Interviewer: The target is a DinB family protein from Gammaproteobacteria. Where does the binder, a nanobody, sit on it?

Designer: On a surface of helices, loops and a strand. All structures and outcomes here are computed predictions, untested by experiment.

Interviewer: The target sequence is: MSINALINDNIATLREADALLGFLSAHHYGAVGPHLRHIVDHYRCLLTGLTCGQVDYDARERCRETELSVAKARRVISQLQDELRDIEADGDRPLPVRLATDAGGTSSVSQSSLARELQFVQGHAVHHFALIRSTLTALGSQLPDSFGKAPATLRHERASA

The starting nanobody, numbered sequentially along its chain, is: QLQLVESGGGLVQAGGSLRLSCTASGFTRSRGWFRQGPGKEREFVASINRSGRRTYYADSVKGRFTISRDNAKNTLYLQMNSLKSEDTAVYYCAAVDWDNYDDNQNGGYWGKGTRVTVSS

Backbone model:
Amino acid sequence: MSINALINDNIATLREADALLGFLSAHHYGAVGPHLRHIVDHYRCLLTGLTCGQVDYDARERCRETELSVAKARRVISQLQDELRDIEADGDRPLPVRLATDAGGTSSVSQSSLARELQFVQGHAVHHFALIRSTLTALGSQLPDSFGKAPATLRHERASA
Amino acid sequence: QLQLVESGGGLVQAGGSLRLSCTASGFTRSRGWFRQGPGKEREFVASINRSGRRTYYADSVKGRFTISRDNAKNTLYLQMNSLKSEDTAVYYCAAVDWDNYDDNQNGGYWGKGTRVTVSS
């Protein structure tokens, strides 16, 4: 999969998050706000790392307003989509990553690539979508049928109807 | 080897302004400013793309700081207005040279920093 395809997949993932936020009331956002902040923080760490040549997922900004305000979350998600479109890459490239590796808080730098990190942050976002779905379902909220579901899952659900 | 030199730091009263400069020894694509306050980890401040048309800011400086670049001079700027005591830090210029990798640097380069002190 090309770098441009991975970038476009991540933009689509963030667009899905924005669509969710368009359905939510401010009352329900509080239950999922921490998940949105985690998604946003990881994308921010990746994009900041592209400026200095190393990604540090432990250097998160942790903006509380993003966690508490649906309007702020939507603005940040829109900005992240623009920044993803602006990635200046004509192919994959080395991209070292710093991340905590034990419970004692020790971190290490491992060699990675732009392609691998685009896959990682997308997978991380999809993981949080599953947590969001579980949380909102427990609160009695209805999500669009397609939210966070893979095509194979959607095909299976249709066959069972 | 890419070299980055910052200048423009100093002592300024709260509410004041400073303009930082960073001259690079060669062309760079995406560039940015980072800062490290006393006892704090280094944090992102602002970045700008190759053309200078798209800029991005940390929330703490948005609306007060403006990043710009002059590609003919290989120079990056940070205009800092409405300065606050929490802006006190050593400011670093960063760049990645994706066209000329140095395995020891992983393409990433930093300046030595310029100190900004904001007094209340």

Do serine in place of its Asn49 and aspartate in place of its Asn106 make a better binder?

Designer: No, a far poorer one is predicted. Asn49 hydrogen-bonds to target Asp86 and Asn106 rests on target Pro96, whereas the variant finds no reliable binding position. Either loss could matter. The start remains our baseline.

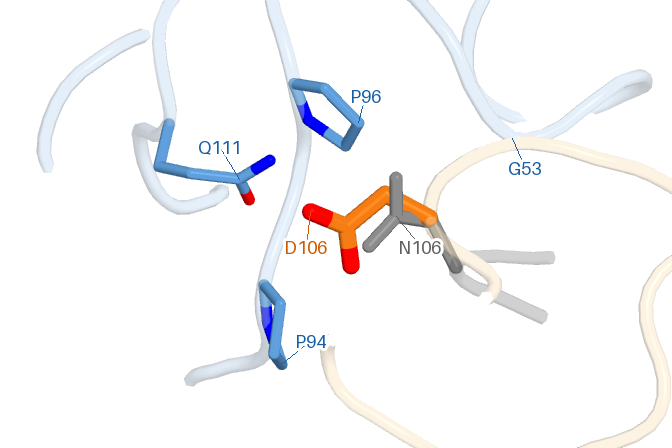
Aspartate (orange) in place of Asn106 (gray), overlaid on the baseline pose near target Pro94 and Pro96 (blue). These views use one predicted model apiece and draw its polar contacts as dashes; only those that persist from model to model count as bonds in the text.

Interviewer: Do glycine in place of Ser30 and histidine in place of Arg54 sacrifice binding strength?

Designer: No, predicted strength improves, and this becomes the baseline. Position 30 still grazes target Thr51, while position 54 trades a salt bridge with target Asp86 for packing against Asp82. Binder Tyr56 and Trp98 gain packing against target Arg44 and Leu114, respectively, perhaps offsetting a second lost salt bridge, from binder Asp59 to target Lys72.

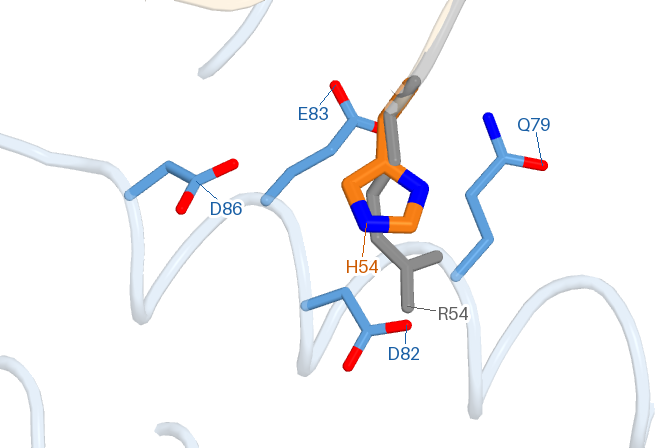
Histidine in place of Arg54, with the old binder overlaid on the new pose, near target Asp82 and Asp86.

Interviewer: Are glycine in place of Ser51 and leucine in place of Val96 an upgrade?

Designer: No, a large predicted downgrade, with no dependable pose. Binder Ser51 has no steady contact, but Val96 lies against target Thr51 and Cys52, where leucine may be too long.

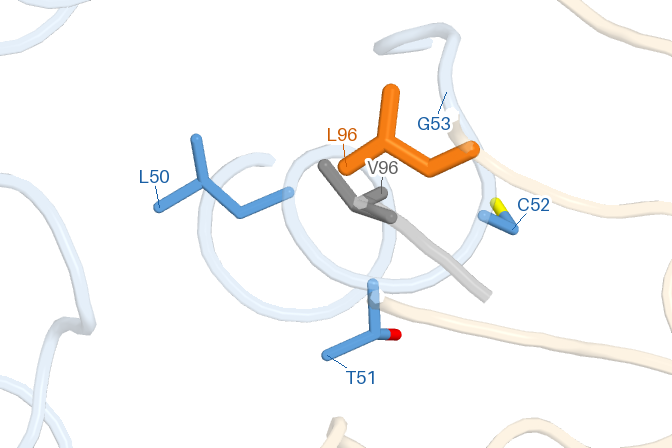
Leucine in place of Val96, near target Thr51 and Cys52.

Interviewer: How do lysine in place of Arg29 and asparagine in place of Ala94 affect target engagement?

Designer: Probably little change, so the baseline stays. Lysine only brushes target Glu88, where arginine packs, and Asn94 replaces packing against target Cys52 with a hydrogen bond to its backbone. The pose shifts, and gains and losses elsewhere seem to cancel.

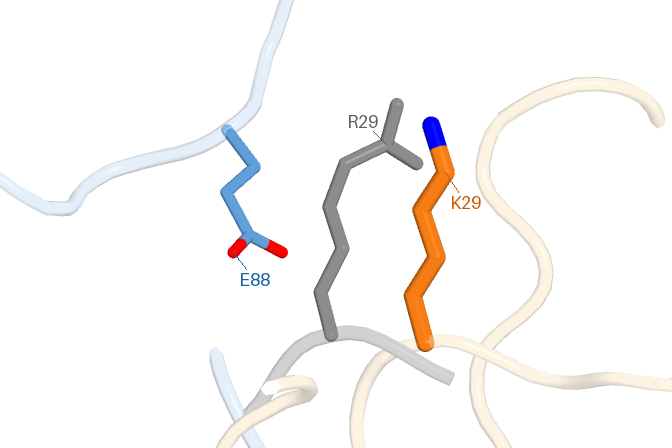
Lysine in place of Arg29, near target Glu88.

Interviewer: Is the binder better with leucine in place of Arg31 and glutamate in place of Gly32?

Designer: No, it is predicted to be much poorer and cannot be placed confidently. Both original residues only skim target Thr51, though glycine may occupy a space too tight for glutamate.

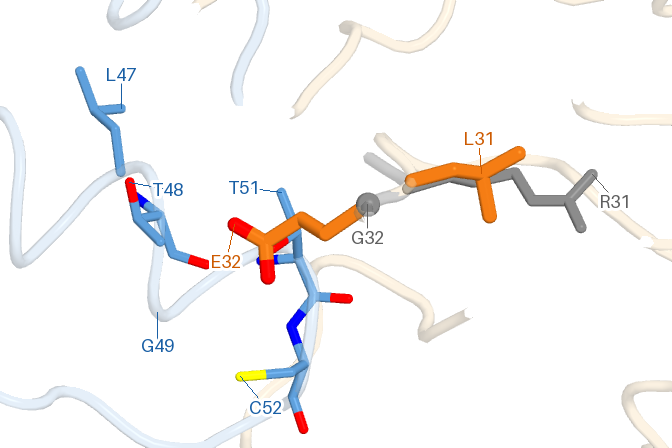
Leucine and glutamate in place of Arg31 and Gly32, overlaid near target Thr51.

Interviewer: Do glutamine in place of Gly32 and phenylalanine in place of Trp98 cost strength?

Designer: Yes, predicted strength falls sharply, and no clear pose remains. Trp98 spans target Leu50, Glu88, Arg93 and Leu114. A smaller ring may cover that patch poorly, or glutamine may crowd target Thr51.

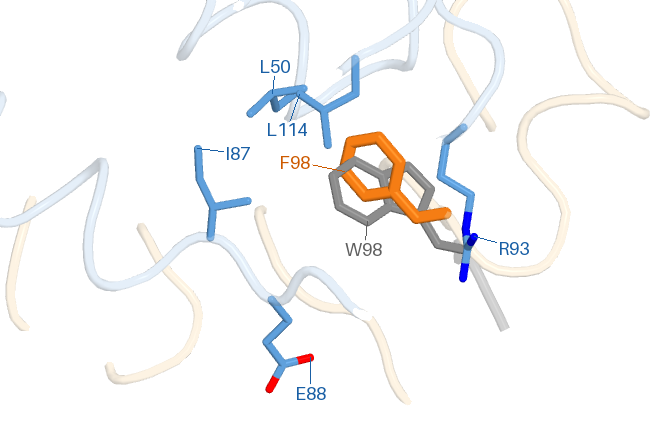
Phenylalanine in place of Trp98, overlaid near target Leu50 and Arg93.

Interviewer: Would lysine in place of Ala95 and tyrosine in place of Gly108 be an upgrade?

Designer: No, a steep predicted downgrade. Ala95 lightly touches target Thr51, and Gly108 target Cys52 and Gly53. The variant has no settled position, possibly because the added bulk disturbs the interface or the nanobody's fold.

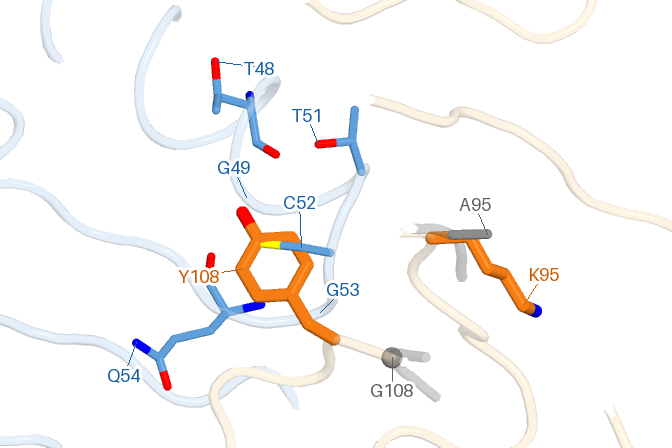
Lysine and tyrosine in place of Ala95 and Gly108, overlaid near target Thr51, Cys52 and Gly53.

Interviewer: What do you expect from histidine in place of Thr55 and phenylalanine in place of Trp98?

Designer: Probably weaker engagement. Position 55 goes from grazing target Gln79 to hydrogen-bonding it through the binder's backbone, but Phe98 keeps only target Arg93 of tryptophan's partners. That lost coverage plausibly outweighs the bond. Since this variant still docks, Gln32 looks more suspect in the earlier pairing.

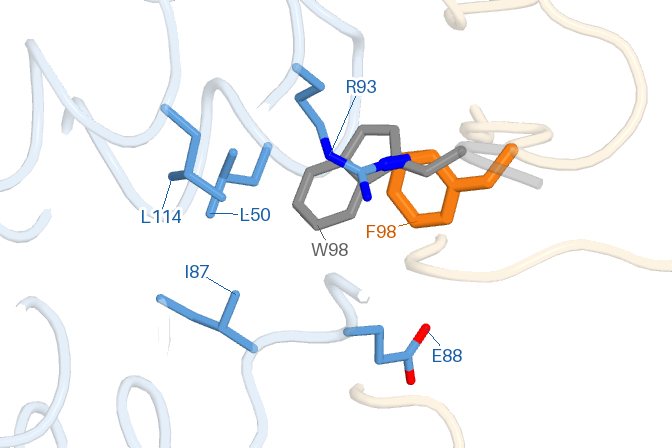
Phenylalanine in place of Trp98, near target Leu50, Glu88, Arg93 and Leu114.

Interviewer: Do glutamine in place of Tyr56 and aspartate in place of Trp98 give a better binder?

Designer: No, a far poorer one in the modelling, without a trustworthy pose. Tyr56's ring against target Arg44 goes, as does Trp98's broad surface, and target Glu88 may repel the aspartate.

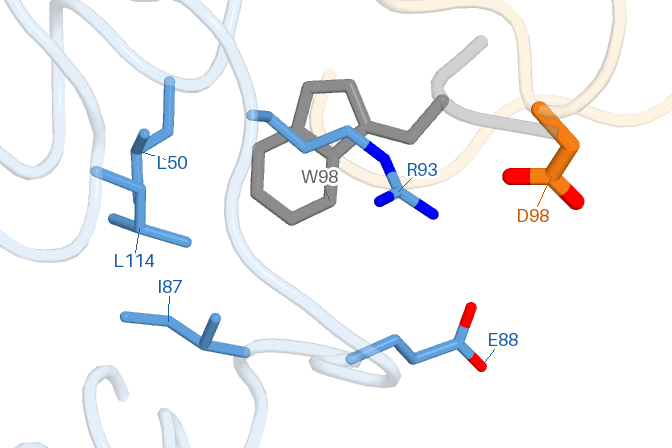
Aspartate in place of Trp98, overlaid near target Glu88 and Arg93.

Interviewer: Is strength sacrificed with asparagine in place of Ser47 and arginine in place of His54?

Designer: Yes, heavily, by prediction. Ser47 sits against target Thr51 and His54 against target Asp82, while the variant's placement is uncertain. The starting design docks with Arg54, so suspicion leans toward Asn47.

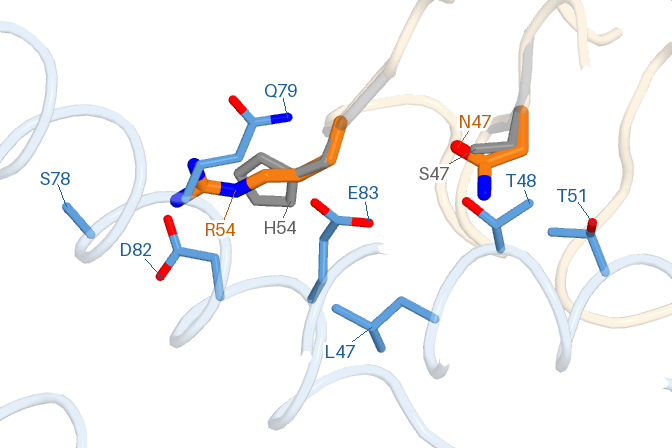
Asparagine and arginine in place of Ser47 and His54, overlaid near target Thr51 and Asp82.

Interviewer: Is phenylalanine in place of both Gly30 and Gly32 an upgrade?

Designer: No, a major computed downgrade, with no convincing pose. Both glycines just reach target Thr51, and there is probably too little room for the rings.

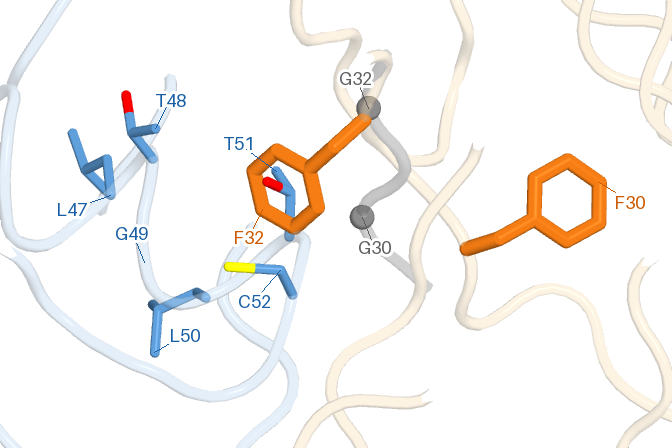
Phenylalanines in place of Gly30 and Gly32, overlaid near target Leu50 and Thr51.

Interviewer: What follows from tyrosine in place of Asn49 and asparagine in place of Ala94?

Designer: Probably far weaker engagement, with no reliable docking. Ala94 touches target Cys52, but asparagine is tolerated there alongside Lys29. That points to tyrosine, which may be too large to reproduce Asn49's packing and hydrogen bond with target Asp86.

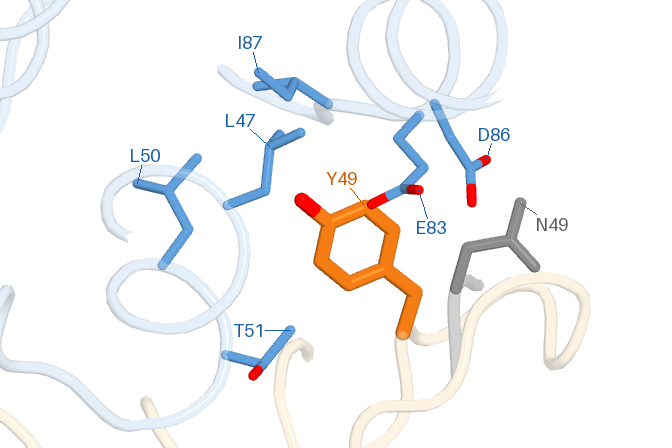
Tyrosine in place of Asn49, near target Glu83 and Asp86.

Interviewer: Is the binder better with methionine in place of Arg31 and glycine in place of Tyr101?

Designer: No, it is expected to be far poorer, and its pose is unresolved. Arg31 hardly meets target Thr51, whereas Tyr101 lies against target Pro94. Aromatic rings pack well on proline, so removing this one is the likelier cause.

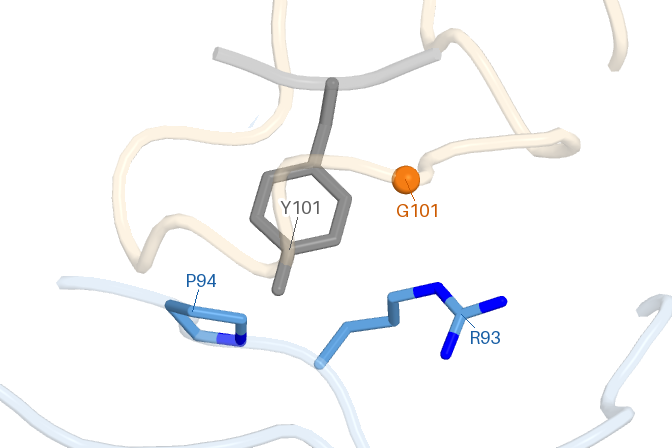
Glycine in place of Tyr101, overlaid near target Arg93 and Pro94.

Interviewer: Do histidine in place of Arg29 and proline in place of Gly30 sacrifice strength?

Designer: Yes, the predicted loss is large. Arg29 leans on target Glu88 and Gly30 grazes target Thr51, but the variant finds no firm position. Proline may restrict the backbone unfavorably.

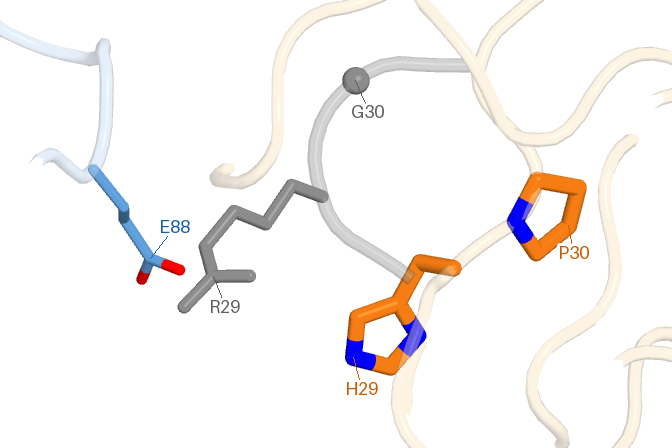
Histidine and proline in place of Arg29 and Gly30, overlaid near target Glu88.

Interviewer: Are proline in place of Gly30 and arginine in place of Val96 an upgrade?

Designer: No, a severe predicted downgrade, again without a clear pose. Besides proline's rigidity, arginine puts a long, charged side chain where valine fits against target Thr51 and Cys52. Either could be responsible.

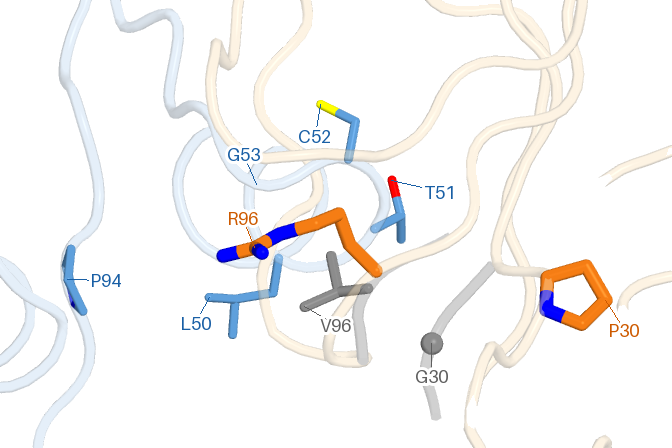
Proline and arginine in place of Gly30 and Val96, overlaid near target Thr51 and Cys52.

Interviewer: What is the consequence of threonine in place of Asn49 and proline in place of Trp98?

Designer: Probably much weaker engagement, with no dependable placement. Threonine may miss the hydrogen bond to target Asp86, and proline is unlikely to cover tryptophan's patch around target Leu50 and Arg93.

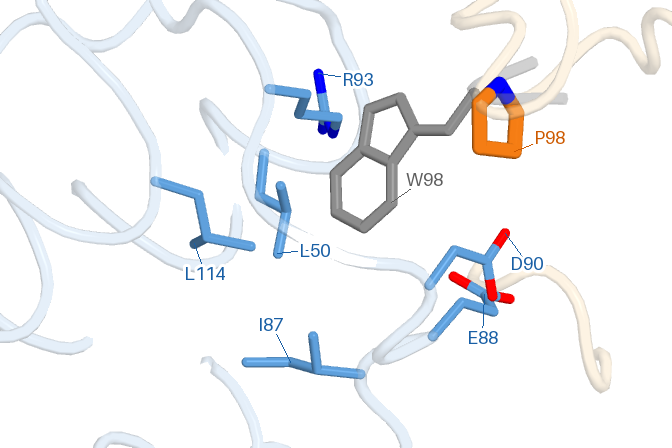
Proline in place of Trp98, near target Leu50, Glu88 and Arg93.

Interviewer: Do histidine in place of Arg29 and serine in place of Gly30 make a better binder?

Designer: Yes, it is predicted to be better and becomes the baseline. His29 keeps the packing against target Glu88. The restored Ser30 brushes target Leu50 and Glu88 as well as Thr51, while binder Trp98 loses target Leu114. These contacts don't clearly explain the gain, but the result implicates proline in the earlier His29 variant.

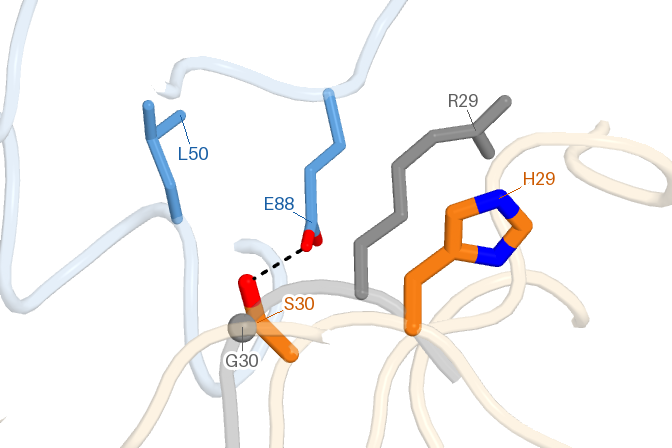
Histidine and serine in place of Arg29 and Gly30, near target Leu50 and Glu88.

Interviewer: Do methionine in place of Arg31 and proline in place of Asp103 cost strength?

Designer: No, predicted strength improves greatly, and both are kept. Position 31 still only skims target Thr51, but Pro103 packs against target Pro94, which aspartate scarcely reaches, and may stiffen the binder's loop. Binder Arg53 gains a salt bridge to target Asp86 as binder Asn49 loses its hydrogen bond there. Binder His54 adds packing against target Glu83, and binder Tyr56 switches its hydrogen bond from target Arg44 to Glu61. Neither mutation can take sole credit.

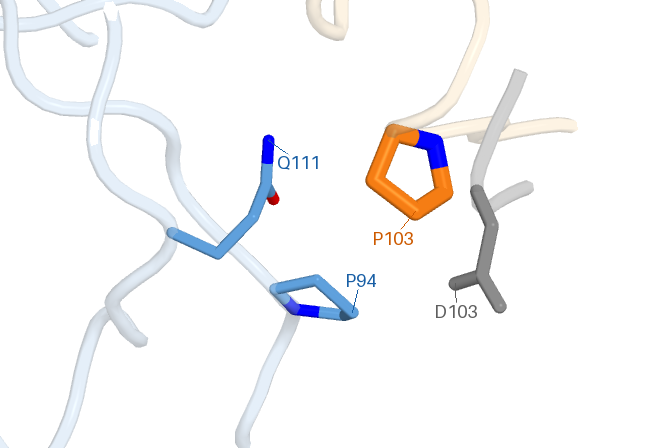
Proline in place of Asp103, near target Pro94 and Gln111.

Interviewer: Which variant ranks best overall?

Designer: That one, with a confidently modelled interface and far better predicted binding than the start. It carries His29, Met31, His54 and Pro103: QLQLVESGGGLVQAGGSLRLSCTASGFTHSMGWFRQGPGKEREFVASINRSGRHTYYADSVKGRFTISRDNAKNTLYLQMNSLKSEDTAVYYCAAVDWDNYDPNQNGGYWGKGTRVTVSS

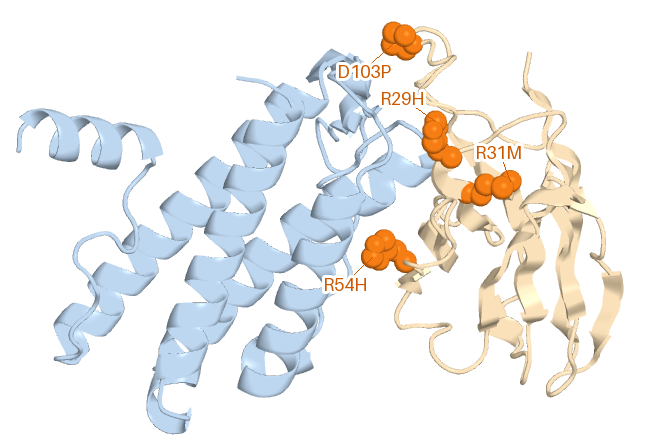
The whole complex, target pale blue and binder pale orange, with side chains that differ from the start as orange spheres.

Interviewer: What does this target want from a binder?

Designer: The predictions favor rings over its loop and strand: binder Trp98 across target Leu50, Glu88, Ala89 and Arg93, and binder Tyr101 and Pro103 against target Pro94. They favor polar or positive partners for its acidic residues, with binder His29 and Ser30 at target Glu88, binder Arg53 and His54 around target Asp86, and binder Tyr56 at target Glu61.

Near target Thr51 and Cys52, they favor keeping the binder's compact Gly32, Ser47, Ala95, Val96 and Gly108. They argue against bulk there, proline at binder position 30, tyrosine at 49, and shrinking Trp98 or Tyr101. Because the mutations come in pairs, each single-position preference remains an inference.